# Sequence changes in a minibinder against an OmpR/PhoB-type domain

The target was an OmpR/PhoB-type domain-containing protein from the Terrabacteria group.

Target sequence: MSNTLCTAPVSLCKKCNSLDVDYFTRTVTNENGNIIHLTAKEFDLLYFLSSHKGQVFTKEQIYEKVWGYDNAPDASNLSSFIRKLRLKIEPHPDNPRYIITVWGVGYKFSGEEKP

Starting minibinder: QAREIFAGLKASDQDLLNDLFMGSGLPTLQASLILLAEGTSKEVLDALMRVIQNNPNISEKEKKRRKKRLKKIIKKMKKILKEVRRRNHQ

The two are predicted to dock like this:
Amino acid sequence: MSNTLCTAPVSLCKKCNSLDVDYFTRTVTNENGNIIHLTAKEFDLLYFLSSHKGQVFTKEQIYEKVWGYDNAPDASNLSSFIRKLRLKIEPHPDNPRYIITVWGVGYKFSGEEKP
Amino acid sequence: QAREIFAGLKASDQDLLNDLFMGSGLPTLQASLILLAEGTSKEVLDALMRVIQNNPNISEKEKKRRKKRLKKIIKKMKKILKEVRRRNHQ
């Protein structure tokens, strides 16, 4: 019996290191194949950013899109929310690969380079 | 240079710096980051310290902690800036 799923060395198997966001079931699967349980707003934030890979958004833009404009939030609240989300989805929250802080602007989801 | 300095910091330090700079009203954020790393602008440092001090939602003890952490981050930035400049002169 052979196991042919991802037999390449870890450094060459990018499929095993991908975060999988399933929009229809609202589920997130990490690079180890485990389902990550997110609150509704955590999923909404991740979905928004991952739907615009590589695009940088300000804290205000993110908050408006995910929580709505009615409440002009303290920007520091978003940083705490981002940290909680990183703790759930990042292999190394202090050196993230998915949700990246962009100097002077805000945050982005790390996108693949153009093919 | 500013992007390289910033990228060399761990994410929690990046978030604190971004929050402080965005709250500071400083007009040229990339240049101000470099001035902070050089230690050549009291104006930039004072602006960031003011953001911490004027935060109504944190205790005086937490303000002291954030000020100390900012100073540690500046030391890290100085080291990164020196490395970046050494590399760019080759």

All structures and all effects of sequence changes described here came from computational prediction, and none was measured.

1. Phe6→Asn + Phe21→Ser was expected to hurt badly. In the starting binder, Phe6 in the first helix lay against target Thr101 and Trp103, and Phe21 in the second helix met the same tryptophan. With small polar side chains at both positions, the binder could not be placed reliably on the target. The broad indole ring of tryptophan suits nonpolar partners, and removing two at once probably left it poorly covered. The start remained the parent sequence.

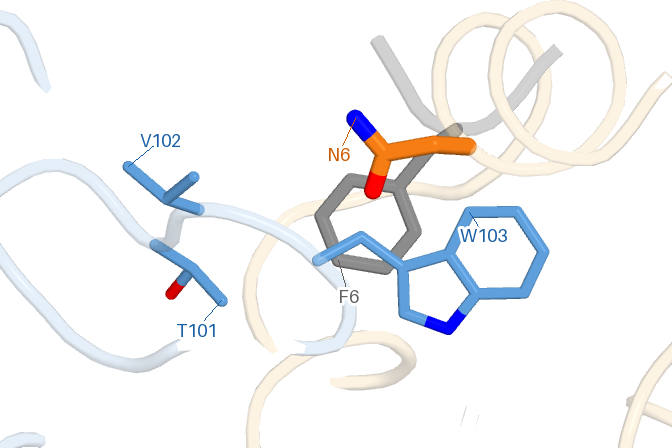
Phe6→Asn beside target Thr101, Val102 and Trp103, with the old side chain in gray, the new one in orange and target residues in blue. Each close-up shows one of several predicted models, with close polar atoms joined by dashes; the text follows the consensus of the predictions, so the two can differ.

2. Leu29→Gly + Asn55→Asp was expected to help, and it became the parent sequence. Binder Leu29, in the third helix, had rested on target Trp103 and Gly104, whereas glycine only grazed Trp103. In exchange, binder Leu17 gained contact with that tryptophan, and binder Thr28 made a backbone hydrogen bond to it and met target Gly104. Removing the leucine may have let its neighbors settle closer. Binder loop position 55 had no lasting contact in either form, though its contribution was not separated.

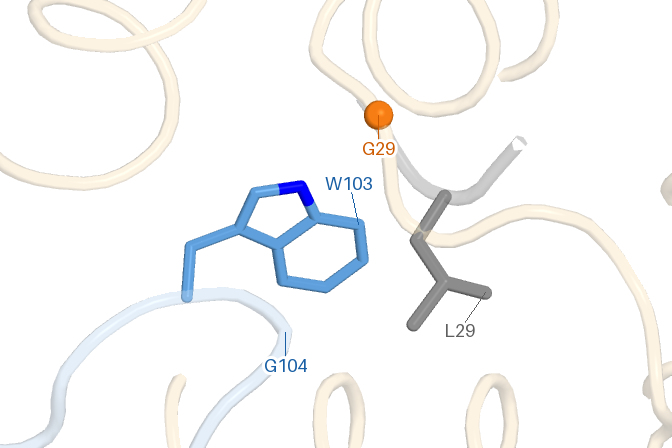
Leu29→Gly with target Trp103 and Gly104.

3. The pair Ala11→Asn + Phe21→Tyr was expected to hurt greatly, and the parent sequence was kept. Ala11, in the binder's second helix, had nestled against target Asp94 and Pro96, with a hydrogen bond between its backbone and that of Asp94. So close an approach may leave little room for asparagine, while tyrosine added a polar hydroxyl to a ring that had faced target Trp103. No dependable complex emerged to show which mattered more.

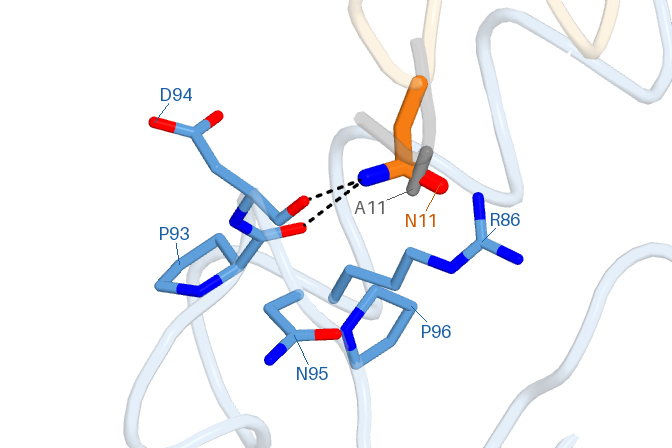
Ala11→Asn near target Arg86 and the loop from Pro93 to Pro96.

4. Thr28→Asp + Lys76→Arg was carried forward as the parent sequence, since it was expected to help. Binder loop residue 28 gave up its backbone hydrogen bond to target Trp103 and its contact with Gly104, and binder Phe21 now reached that glycine. Position 76, in the binder's fifth helix, had no stable partner on the target before or after. The contacts did not clearly explain the gain, although a better seat for the phenylalanine was one possibility.

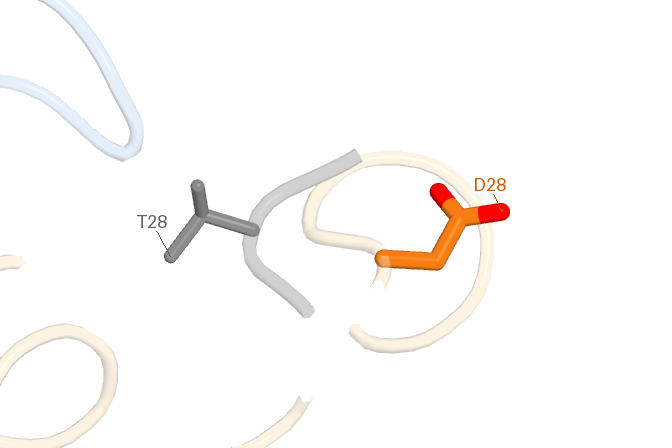
Thr28→Asp, with the old binder laid onto the new pose and no target residue near enough to draw.

5. Together, Asp15→Asn + Phe21→Leu were expected to hurt severely. Asp15, in the binder's second helix, had formed a salt bridge with target Arg86, hydrogen-bonded to Thr101 and leaned on Tyr107. Asparagine has nearly the same shape but no charge to pair with arginine. Leucine, meanwhile, offered no flat ring to target Trp103 and Gly104. Either loss could explain why the variant had no trustworthy placement.

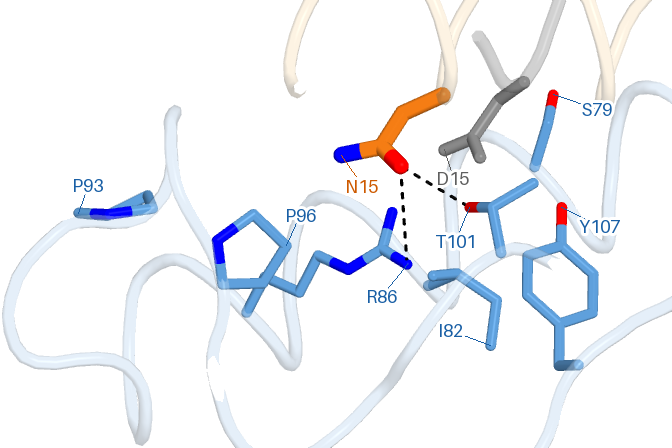
Asp15→Asn among target residues including Ser79, Arg86, Thr101 and Tyr107.

6. Phe6→Glu + Ala11→Tyr was also expected to do great harm. Glutamate put a charge where the binder's ring had covered target Thr101 and Trp103, and tyrosine put a bulky ring where a methyl group had fitted against target Asp94 and Pro96. Burying an unpaired charge and crowding a backbone hydrogen bond were both plausible costs, but the modelled complex was too uncertain to confirm either.

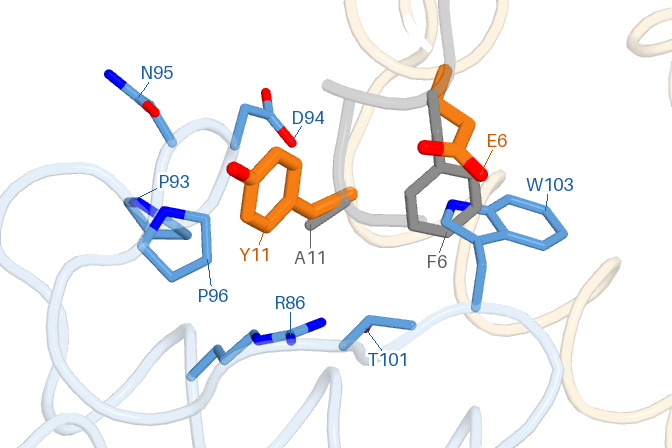
Phe6→Glu + Ala11→Tyr with target residues including Arg86, Asp94, Pro96, Thr101 and Trp103.

7. With Phe6→Arg + Asn18→Phe, binding was expected to suffer heavily. Asn18, in the binder's second helix, had touched target Thr101 and Trp103 and hydrogen-bonded to the backbone of Val102 and Gly104. A small amide suits the exposed backbone of a loop, and a phenyl ring cannot replace those bonds. The binder also lost its aromatic residue at position 6, so the lack of a settled pose could not be assigned to one change.

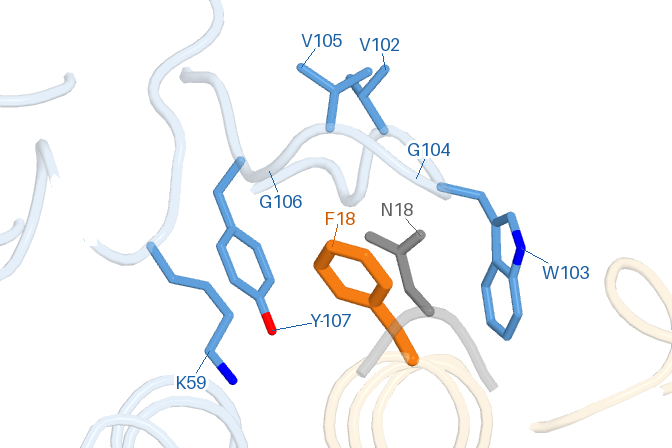
Asn18→Phe with target Lys59 and the stretch from Val102 to Tyr107.

8. Met22→Gln + Asp55→Tyr was expected to hurt. In the parent sequence, Met22 of the second helix lay on target Gly104 and Val105. Glutamine instead hydrogen-bonded to target Lys59 and Glu60. Binder Asp15 gained a hydrogen bond to target Tyr107, binder Phe21 lost touch with target Gly104, and binder position 55 still made no lasting contact. The added hydrogen bonds apparently did not repay the lost packing, perhaps because surface polar groups are already well served by water.

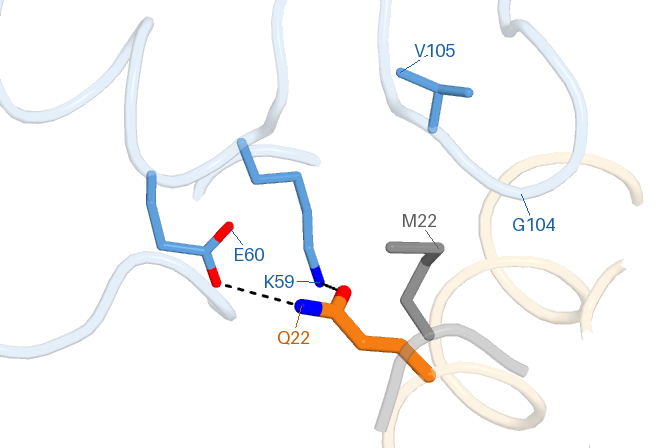
Met22→Gln with target Lys59, Glu60, Gly104 and Val105.

9. The changes Asn18→Trp + Met22→Thr were expected to hurt a great deal. Tryptophan replaced the compact amide that had bonded to the backbone of target Val102 and Gly104. Threonine, shorter and more polar than methionine, was probably a poorer partner for target Gly104 and Val105. Both changes thus affected the binder's hold on the same stretch of the target, and no reliable arrangement of the two chains was found.

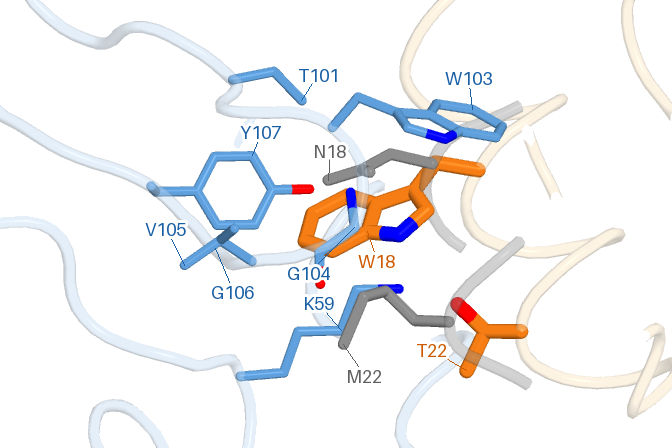
Asn18→Trp + Met22→Thr with target Lys59, Thr101 and Trp103 through Tyr107.

10. Severe harm was expected from Asp15→Asn + Phe21→Pro. The binder again lost the charge that had paired with target Arg86, along with the ring that had covered target Trp103 and Gly104. Proline also lacks the backbone amide hydrogen used within a helix, so it may have distorted the helix bearing much of the interface. The binder's position was left uncertain.

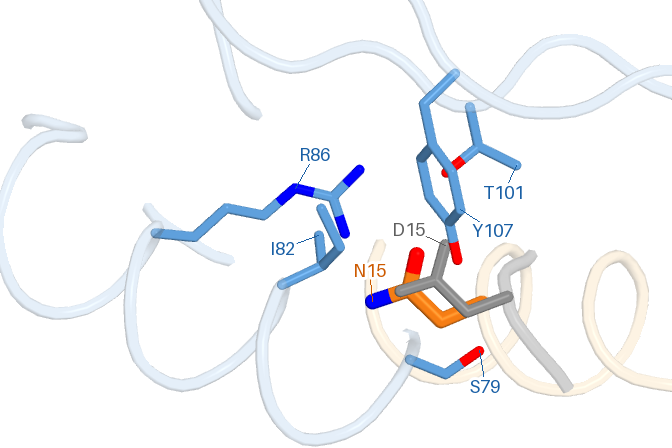
Asp15→Asn, with the variant laid onto the earlier design's pose, near target Ser79, Ile82, Arg86, Thr101 and Tyr107.

11. Ser12→Gln + Phe21→Ile was expected to hurt sharply. Ser12, in the binder's second helix, had only brushed target Asp94, and glutamine reached target Arg83 instead. Isoleucine at binder position 21 still met target Trp103 but no longer Gly104. A branched aliphatic side chain may be a poor substitute for a flat ring there, although the glutamine could also have contributed.

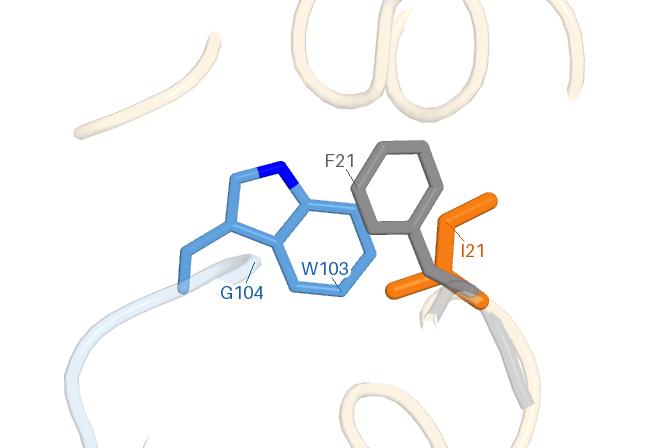
Phe21→Ile beside target Trp103 and Gly104.

12. Combining Ala11→Leu + Asn18→Val was expected to hurt badly, and it yielded no credible complex. Leucine enlarged the binder where it had closely approached target Asp94 and Pro96. Valine is similar in size to asparagine, but its side chain cannot hydrogen-bond to the backbone of target Val102 and Gly104. If binder position 18 contributed, loss of the amide was a likelier cause than bulk alone.

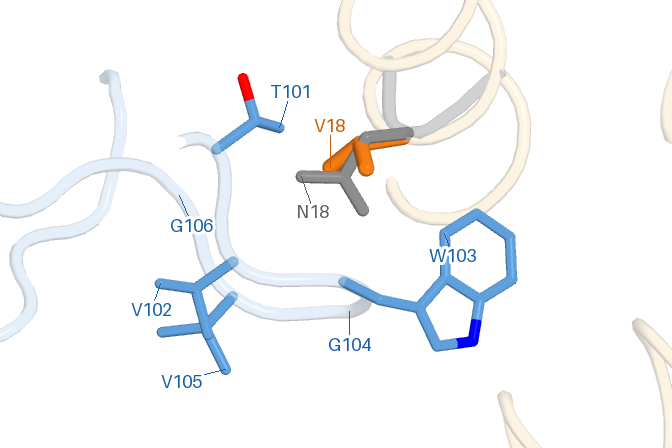
Asn18→Val, with the variant laid onto the earlier design's pose, alongside target Thr101 through Gly106.

13. Asn18→Tyr + Asp55→Glu was likewise expected to hurt greatly. The binder could not be positioned with any certainty. Its change at position 55 conserved the charge of a loop residue with no stable target contact, which made position 18 the stronger suspect. Tyrosine can form hydrogen bonds, but its hydroxyl probably sat too far out to stand in for the amide at target Val102 and Gly104.

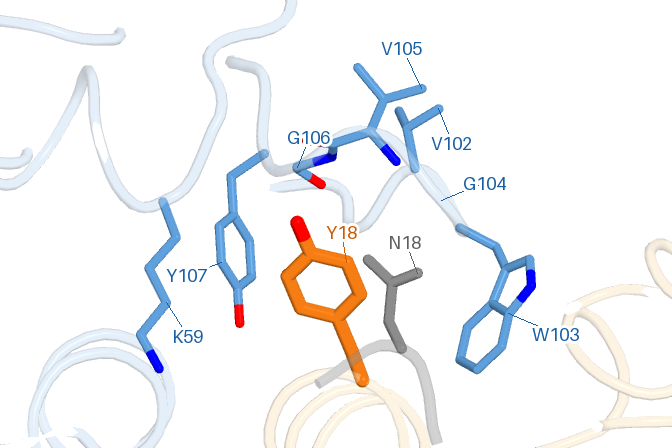
Asn18→Tyr near target Lys59 and Val102 through Tyr107.

14. For Phe6→Ile + Phe21→Tyr, the expected harm was large. Binder Ile6 kept contact with target Trp103 but lost Thr101, while binder Tyr21 lay on target Trp103 and Gly104 as phenylalanine had. These modest differences did not account well for the size of the effect. The surface around the tryptophan may be sensitive to exact shape and polarity, so that even conservative replacements are costly.

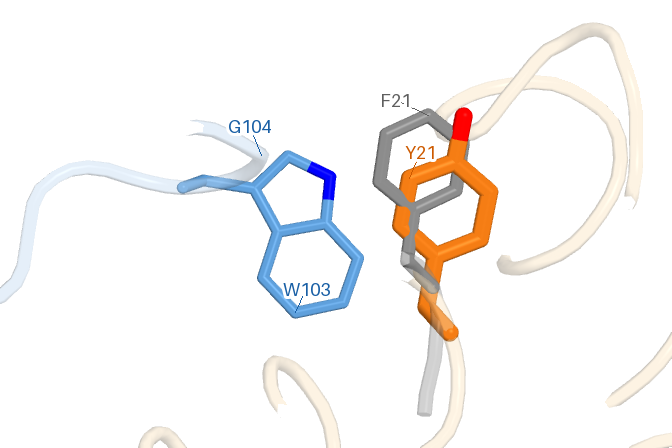
Phe21→Tyr beside target Trp103 and Gly104.

15. Ala7→Tyr + Met22→Leu was expected to help, and it replaced variant 4 as the parent sequence. Ala7, in the binder's first helix, had made no lasting contact, whereas tyrosine was long enough to hydrogen-bond to the backbone of target Thr101 and Trp103. Binder Leu22 preserved the packing on target Gly104 and Val105 with a less flexible nonpolar side chain. Adding hydrogen bonds while keeping that packing was a plausible source of the gain, but neither change was tested alone.

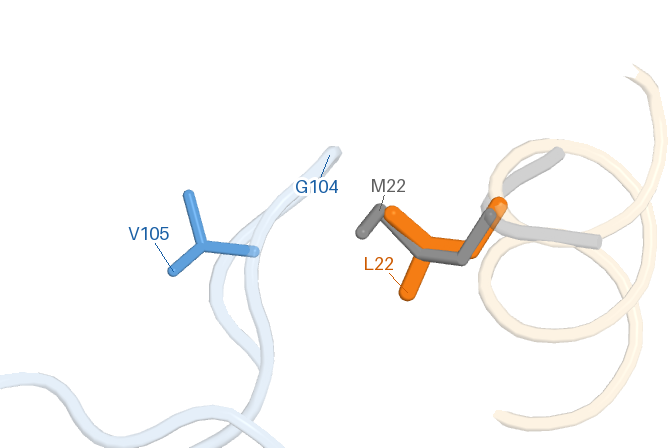
Met22→Leu with target Gly104 and Val105.

16. Arg3→Lys + Leu17→Met was expected to hurt and was not kept. Position 3, in the binder's first helix, had no stable target contact either way. Leu17, in its second helix, had rested on target Trp103, which methionine only skimmed. Binder Phe21 lost target Gly104, and binder Gly29 lost a backbone hydrogen bond to Trp103 that was present in the parent sequence. New contacts from binder Tyr7 to target Trp103 and from binder Asn57 to target Asp74 apparently did not compensate.

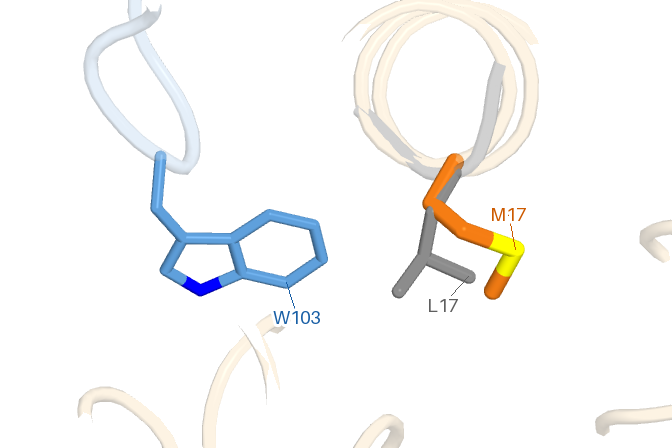
Leu17→Met next to target Trp103.

17. The variant Gln14→Met + Leu17→Val was expected to hurt as well. Methionine at binder position 14 touched target Thr101 as glutamine had, but the shorter Val17 scarcely reached target Trp103. Once more, binder Tyr7 gained packing on the tryptophan, binder Gly29 lost its hydrogen bond to it, and binder Phe21 lost target Gly104. The same pattern in two variants suggested that Leu17 helped hold its neighbors in place around the tryptophan.

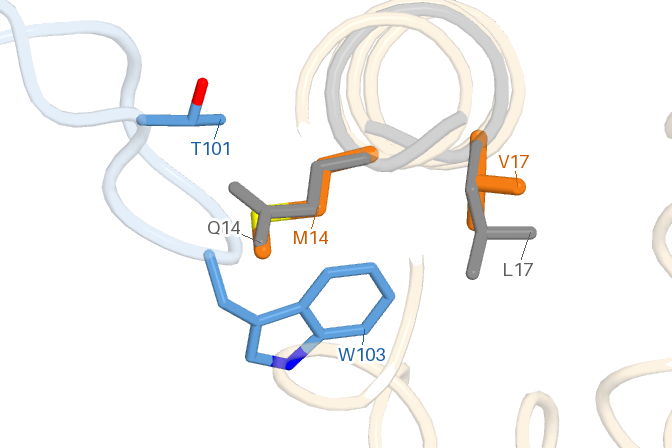
Gln14→Met + Leu17→Val with target Thr101 and Trp103.

The best design overall was variant 15, which carried Ala7→Tyr + Met22→Leu + Thr28→Asp + Leu29→Gly + Asn55→Asp + Lys76→Arg. Together these changes were expected to help greatly relative to the start, and the interface was predicted with confidence.

Final sequence: QAREIFYGLKASDQDLLNDLFLGSGLPDGQASLILLAEGTSKEVLDALMRVIQNDPNISEKEKKRRKKRLKKIIKRMKKILKEVRRRNHQ

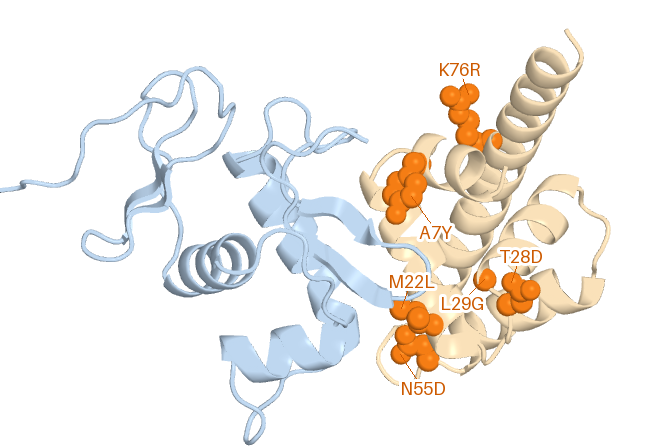
The whole final complex, with the target in pale blue, the binder in pale orange and side chains that differ from the start as orange spheres.

The predictions favored a binder that surrounded target Trp103 with nonpolar side chains: phenylalanine at binder positions 6 and 21 and leucine at 17, joined by Leu33, which was never varied. Glycine at binder position 29 appeared to make room for this arrangement, and a nonpolar leucine or methionine at 22 covered target Gly104 and Val105.

The favored polar contacts were closely fitted. Binder Asn18 and Tyr7 hydrogen-bonded to the target backbone between Thr101 and Gly104, and a small alanine at binder position 11 accompanied a backbone hydrogen bond with target Asp94. Binder Asp15 paired its negative charge with target Arg86, and binder Asp19, also never varied, did the same with target Lys59.

The predictions disfavored variants that replaced binder Phe6, Phe21, Leu17 or Asn18, enlarged Ala11, neutralized Asp15 or made position 22 polar. Because every variant carried two changes, these preferences were inferred from recurring patterns. Overall, the predictions favored adding hydrogen bonds to the target's exposed backbone while keeping the packing around its tryptophan intact.